# Shaping a minibinder against a ROK family protein

The target is a ROK family protein from Lactobacillus amylolyticus, and the sequence used here may be one domain of it. The site combines the loop at its N-terminus, a nearby strand with adjoining loops, and the end of a helix.

Target sequence: MIVIFMKTDYLAIDVGGTNIKYGILDHSGILLFNDKVPSNCHCLDEFYQILDKIIRLNLKRIKGIAVSVPGKVDVRTGTVYFGGALPFLNGATIKKILENKYHILVGVENDGKSAALAELWLRITK

Starting binder, 86 residues: NVSPEDKATDGKLKKMRKQLMRRERAALADPKDIPAAVKSFKPYFKLAYARFVKRIRDAPKSERKRIDAELMELFDFQEDFFKKMN

Structure prediction before any mutation:
Amino acid sequence: MIVIFMKTDYLAIDVGGTNIKYGILDHSGILLFNDKVPSNCHCLDEFYQILDKIIRLNLKRIKGIAVSVPGKVDVRTGTVYFGGALPFLNGATIKKILENKYHILVGVENDGKSAALAELWLRITK
Amino acid sequence: NVSPEDKATDGKLKKMRKQLMRRERAALADPKDIPAAVKSFKPYFKLAYARFVKRIRDAPKSERKRIDAELMELFDFQEDFFKKMN
């Protein structure tokens, strides 16, 4: 018997210098819930620890993660080549690290406007 | 402020959940009953999820976190249900 767990939602994470905002979207990209946590991180390890708390709480319901970061990103590789307000992000391979850790599709985009979270997700699912 | 259609859906979900729990108990007692329990789960989950999404869309923004916490319990139930079937 094939058992298919129903993961229906997407996680969008908007990384800012002051706050990391996140939201849960349904399969149509409609925002169900959002919240924020302080960006109290000074290195990549602390950054990934904050993301880990957010991601693990939602792993049972999500089938994809969209991350927007300050600065500039190579969207094909999900690598940050300019971290903007978070300079320790320079060179970070966010897509690769998160996909390897959680075994879930991850898209990374620059310019973390909250209004663009659903559009970011729609781009990465195409 | 629950519409007649939504009240009917809630009643159907209550009945489906009771039947699903009976099938879960049977499957825990006899592995031959696992396929029936698993087969019953998907229709229940689909309807329950759709109802929660509608509750969130219909609710004031101040209530959405609370309703989403209840929706998370549905995903918790799915996880627990399939752990018991393995």

The binder faces the site with its second and third helices. Each round makes substitutions in the template, the best design so far, and is judged against it. All structures and binding effects here are predicted by computation, and none is measured in a laboratory.

## Round 1: D68N

Q: Binder D68, in helix 3, rests against the target's F33 and forms a salt bridge with its R61. What does D68N do?

A: The variant comes out ahead in the prediction and becomes the template. N68 keeps the F33 contact and hydrogen bonds to R61, while binder R57 picks up the target's I30. A neutral amide may sit more comfortably beside an aromatic ring than a charge does.

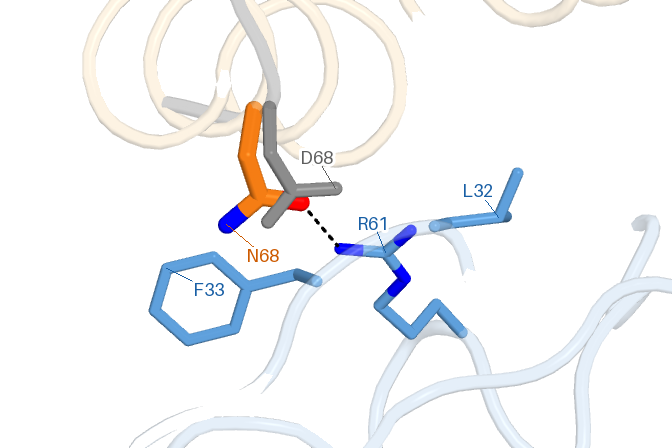
D68N near the target's L32, F33 and R61, with the old side chain gray, the new one orange and target residues blue. Only one of the repeated predictions is pictured each time, with dashes for its possible hydrogen bonds; a bond that most other predictions lack is treated as absent in the text.

## Round 2: Y49R and Q78M

Q: In helix 2, binder Y49 lies against the target's T8 and D9 and hydrogen bonds to D9. In helix 3, Q78 touches the target's F5 and M6 and hydrogen bonds to the M6 backbone. What follows from Y49R with Q78M?

A: This design is expected to be a much weaker binder, and the template stays. It cannot be placed reliably on the target. Losing the ring or the backbone hydrogen bond could be responsible, but the pair cannot tell us which.

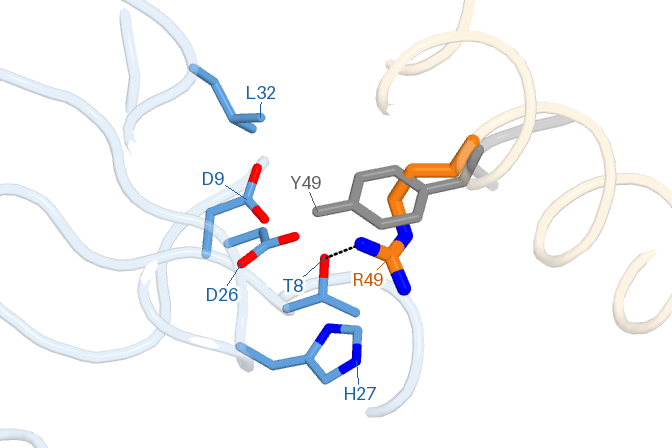
Y49R with the target's T8, D9, D26, H27 and L32.

## Round 3: K42R

Q: Binder K42, in helix 2, leans on the target's M6. How does K42R compare?

A: The prediction is about level, so K42 stays. Arginine touches M6 too, probably because both side chains offer a long hydrocarbon stem.

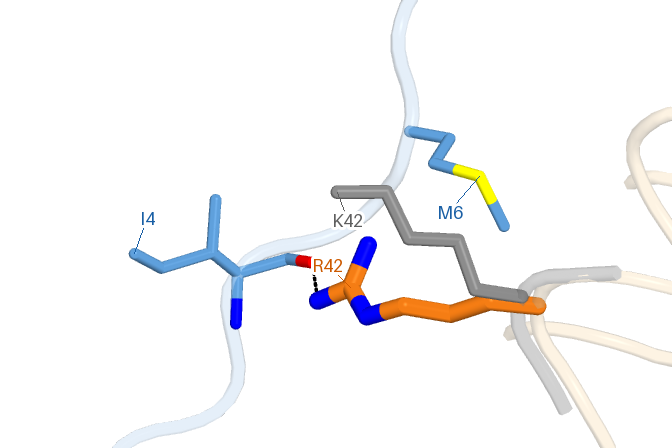
K42R beside the target's I4 and M6.

## Round 4: L71I

Q: Binder L71, in helix 3, only grazes the target's R61. Does L71I matter?

A: It comes out behind in the prediction and is dropped. I71 still only grazes R61, while binder V38 gains contact with the target's M1 and Y49 a hydrogen bond to its T8. These contacts do not explain the decline, though isoleucine's branching near the backbone may suit the helix less well.

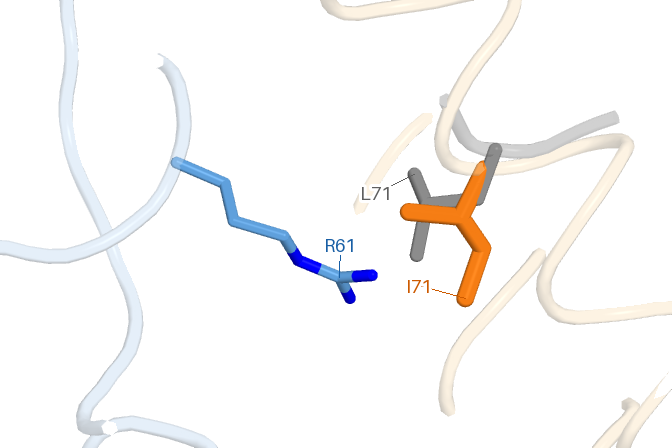
L71I beside the target's R61.

## Round 5: K65R

Q: Binder K65, in helix 3, touches the target's F33, but in this template lacks its starting salt bridge to the target's D35. What comes of K65R?

A: The result is expected to be a stronger binder and becomes the template. R65 keeps F33 and bridges to D35, and binder V38 meets the target's M1. Arginine's long reach and flat, charged tip probably serve both ring and carboxylate.

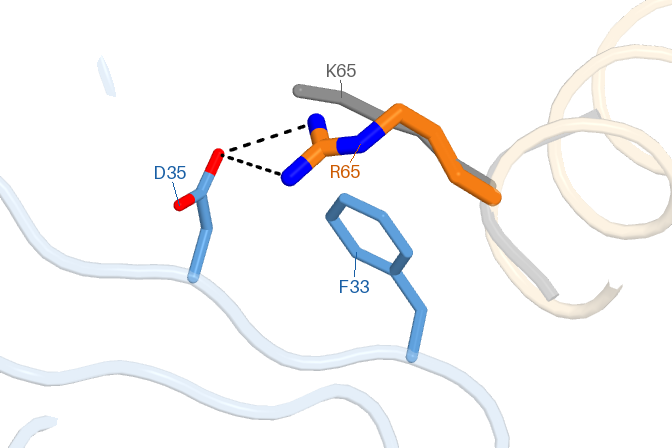
K65R with the target's F33 and D35.

## Round 6: Y49Q and D76W

Q: Binder Y49 holds the target's T8 and D9, and D76, in helix 3, forms a salt bridge with the target's K60. How do Y49Q and D76W fare together?

A: They come out far behind in the prediction, with no dependable arrangement of the complex, and are discarded. Both variants lacking Y49 fare badly, which suggests the tyrosine matters. Each carries a second substitution, however, and here the lost salt bridge or tryptophan's bulk could be enough.

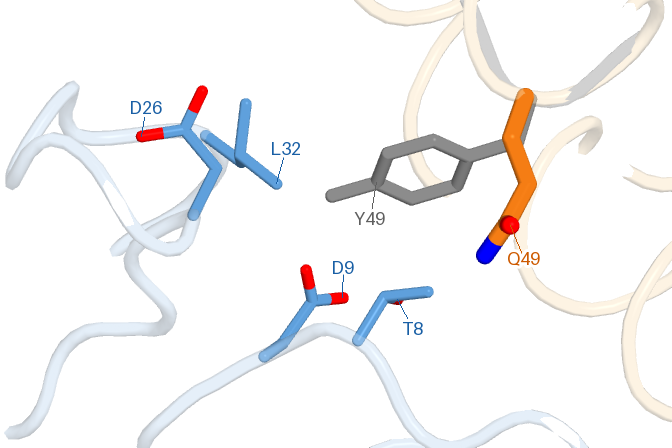
Y49Q laid onto the earlier design's pose, with the target's T8, D9, D26 and L32.

## Round 7: R65E

Q: Binder R65 touches the target's F33 and pairs with its D35. What happens when R65E reverses the charge?

A: We get a design expected to be a far weaker binder, so R65 stays. E65 still touches F33, but the salt bridge goes, as do the contacts of binder V38 and R57 with the target's M1 and I30. Glutamate probably repels D35.

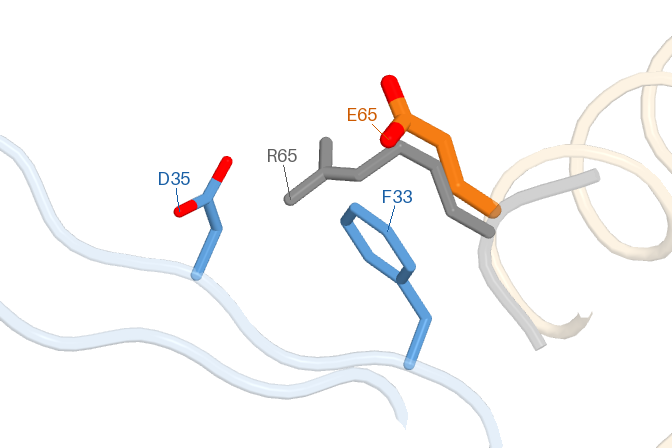
R65E with the target's F33 and D35.

## Round 8: F75P

Q: Binder F75, midway along helix 3, lies across the target's K60 and R61. What is the effect of F75P?

A: In the prediction it comes out far behind, and it is set aside. No trustworthy bound structure emerges. Proline removes the broad ring and interrupts a helix's backbone hydrogen bonding, so both packing and fold may suffer.

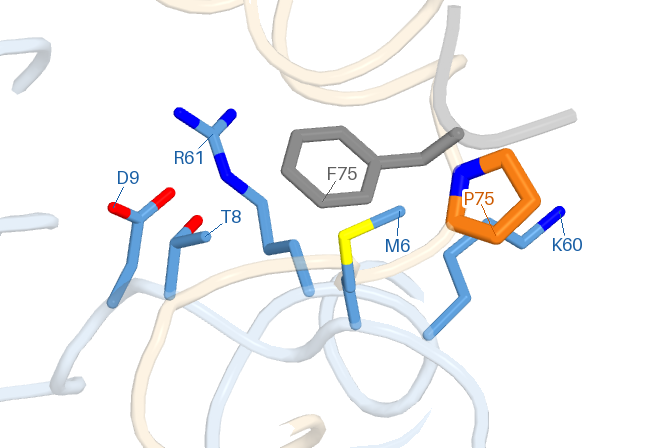
F75P laid onto the earlier design's pose, with the target's M6, T8, D9, K60 and R61.

## Round 9: R65L

Q: Binder R65 again engages the target's F33 and D35. What about the hydrophobic substitution R65L?

A: It is expected to be a weaker binder, though by less than R65E, and the template stands. L65 touches F33 without a salt bridge, and the contacts with the target's M1 and I30 lapse as in round 7. Every residue tried here reaches F33, so D35 seems to decide: arginine pairs with it, lysine does so inconsistently, leucine cannot, and glutamate opposes it.

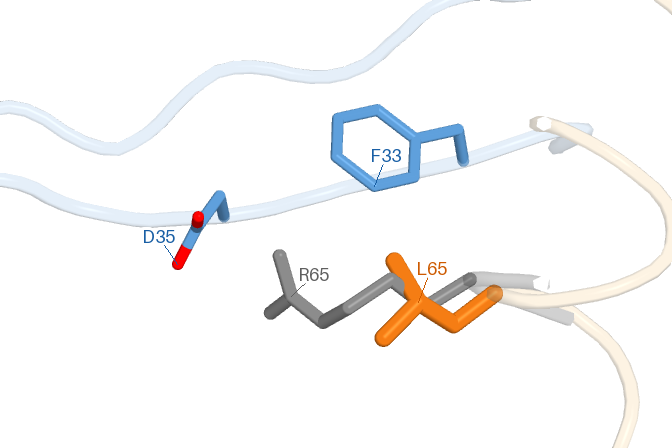
R65L with the target's F33 and D35.

## Round 10: E79Y and F82M

Q: Late in helix 3, binder E79 forms a salt bridge with the target's K60, and F82 covers its V3 and F5. Where do E79Y and F82M take us?

A: The pair comes out ahead in the prediction, and both enter the template. Y79 lies against F5 and K60, while M82 retains V3 and F5. Binder L71 settles against the target's R61 and N86 reaches V3, although binder M72 leaves K60. Wider nonpolar coverage may outweigh the lost salt bridge, but neither substitution can be credited alone.

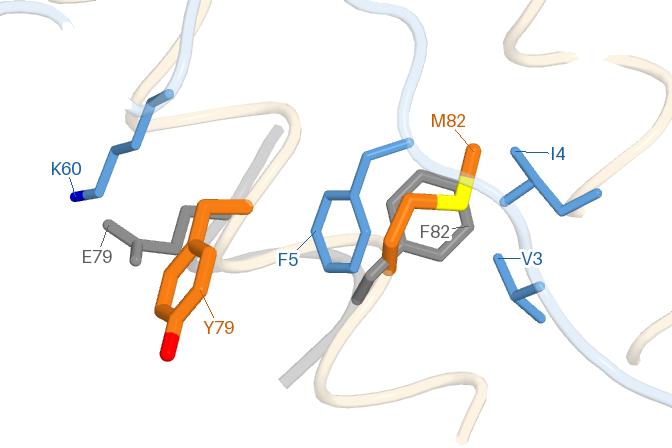
E79Y and F82M with the target's V3, I4, F5 and K60.

## Round 11: S40A and I56V

Q: In helix 2, binder S40 has no lasting contact with the target, while I56 touches the target's L32. What do S40A and I56V bring?

A: Predicted binding is essentially unchanged, and neither is kept. A40 also stays clear of the target, and V56 still reaches L32, so the shorter hydrophobic side chain appears sufficient.

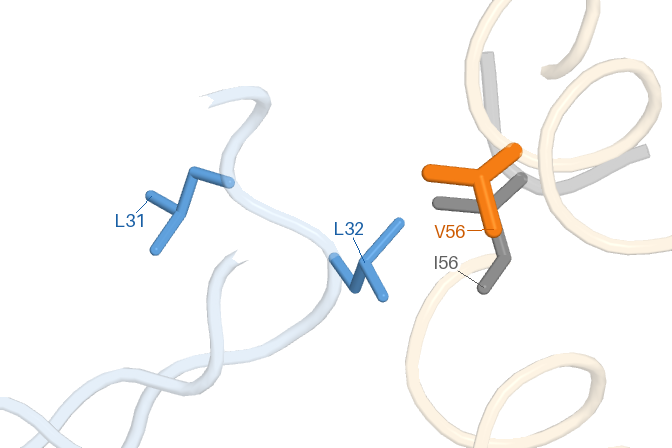
I56V beside the target's L31 and L32.

## Round 12: I34V and F41V

Q: Also in helix 2, binder I34 touches the target's M1, and F41 its M6. How does the design respond to I34V with F41V?

A: A much weaker binder is expected, so the template holds. The modelled placement becomes uncertain. Shrinking both side chains may leave gaps against the target's N-terminal loop; F41V removes more bulk, but its share is not isolated.

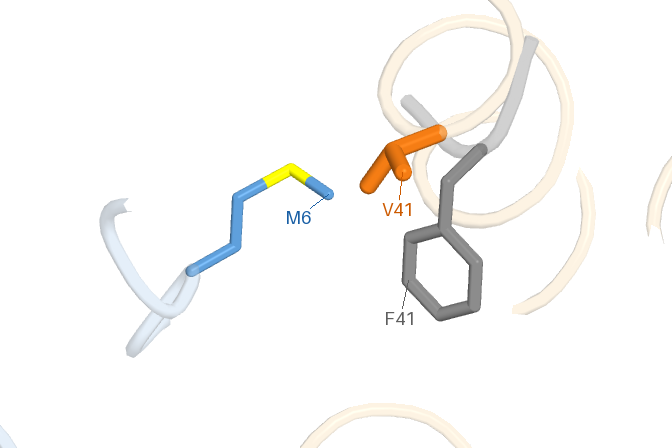
F41V laid onto the earlier design's pose, with the target's M6.

## Round 13: K46E and F52L

Q: Binder K46 and F52, both in helix 2, make no consistent target contact. What do K46E and F52L change?

A: The variant comes out roughly even in the prediction and is not adopted. Neither new residue engages the target, which may explain the tolerance. Elsewhere, binder Y49 gains a hydrogen bond to the target's T8, F45 loses touch with T8, and M72 meets the target's L57.

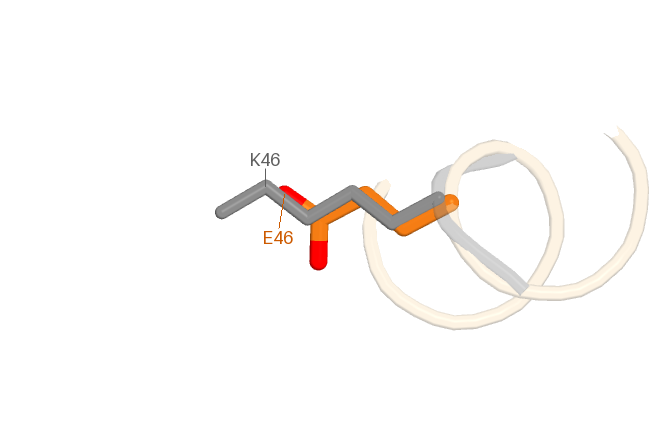
K46E, with no target residue close enough to be drawn.

## Round 14: V2P and D33N

Q: Binder V2, in the opening loop, and D33, in helix 2, have no regular partners on the target. What results from V2P and D33N?

A: Expected binding stays about the same, as does the template. Both new residues remain off the interface. Proline is probably easier to accommodate in this loop than within helix 3.

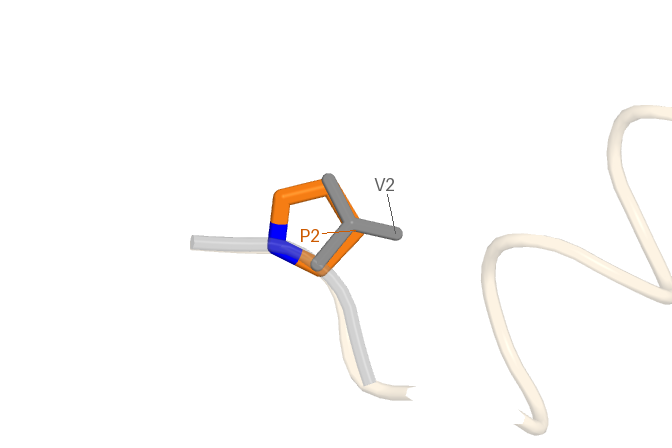
V2P, with no target residue near enough to be drawn.

## Round 15: F45T

Q: Binder F45, in helix 2, spans the target's M6 and T8. How does F45T fare?

A: It comes out far behind in the prediction and is not kept. The binder finds no convincing position on the target. Small, polar threonine probably cannot replace the ring's packing, and as a lone substitution it points directly to this position's importance.

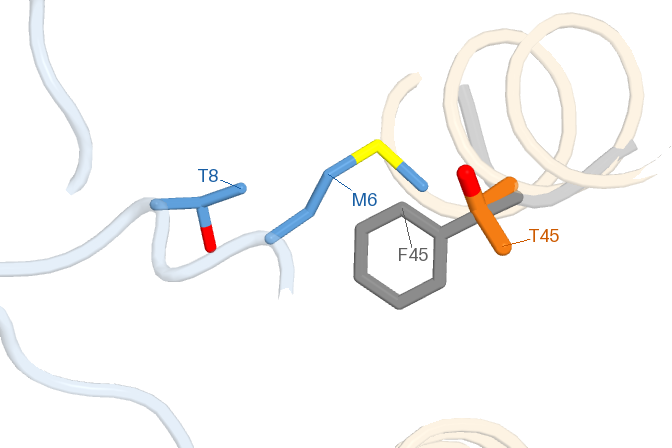
F45T laid onto the earlier design's pose, with the target's M6 and T8.

## Round 16: M82E

Q: Binder M82 covers the target's V3 and F5. What does M82E do there?

A: The variant is expected to be a weaker binder, so M82 stays. E82 touches the target's I4 and F5 but gives up V3. Binder V38, F41 and Y79 also lose the target's M1, M6 and F5, respectively. A charge probably suits this oily patch less well than methionine or phenylalanine.

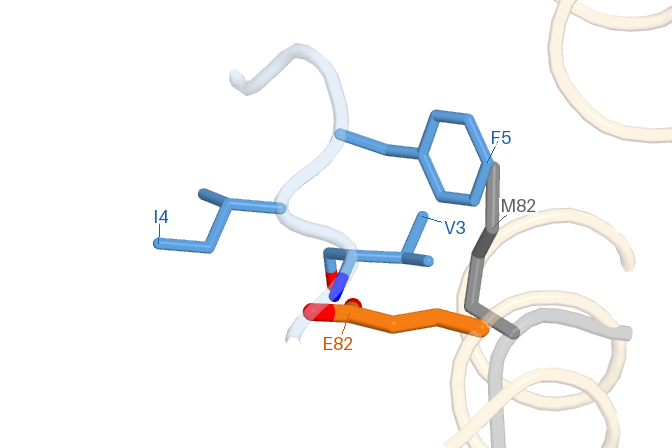
M82E with the target's V3, I4 and F5.

## What this target wants

The best design is the round 10 template, carrying K65R, D68N, E79Y and F82M. It is expected to be a far stronger binder than the starting design, and its interface is modelled with confidence.

Final binder: NVSPEDKATDGKLKKMRKQLMRRERAALADPKDIPAAVKSFKPYFKLAYARFVKRIRDAPKSERRRINAELMELFDFQYDFMKKMN

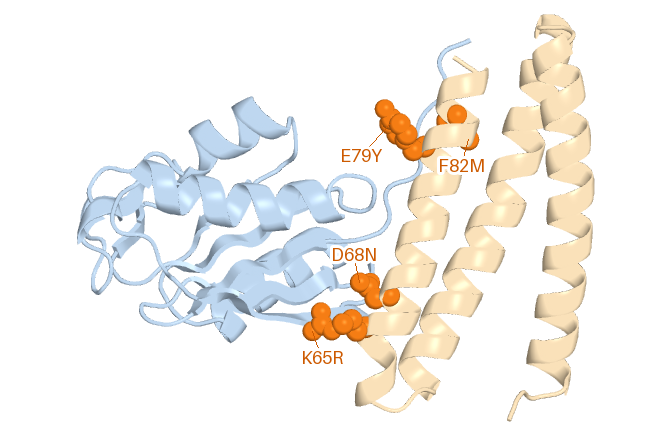
The final complex, with the target pale blue, the binder pale orange and the side chains that differ from the start as orange spheres.

The predictions favor large nonpolar side chains around the target's N-terminal loop, from M1 to T8. Binder F45 has the clearest support, while the evidence for I34, F41 and Y79 comes from paired substitutions. Position 82 prefers a hydrophobic residue to glutamate. Binder Y49 and Q78 add hydrogen bonds to the target's D9 and M6 backbone and seem worth keeping, though neither is tested alone.

Around the target's F33, D35 and R61, the predictions favor arginine at binder position 65, asparagine at 68 and leucine at 71. Binder F75 and D76 complete the interface, the ring covering the target's K60 and R61 and the acid pairing with K60. Positions 42 and 56 appear to accept conservative substitutions, and those tried away from the interface make little difference.

The predictions argue against an acid facing the target's D35, a charge on its V3 and F5 patch, proline within binder helix 3, and shrinking the aromatic side chains that surround the target's M6.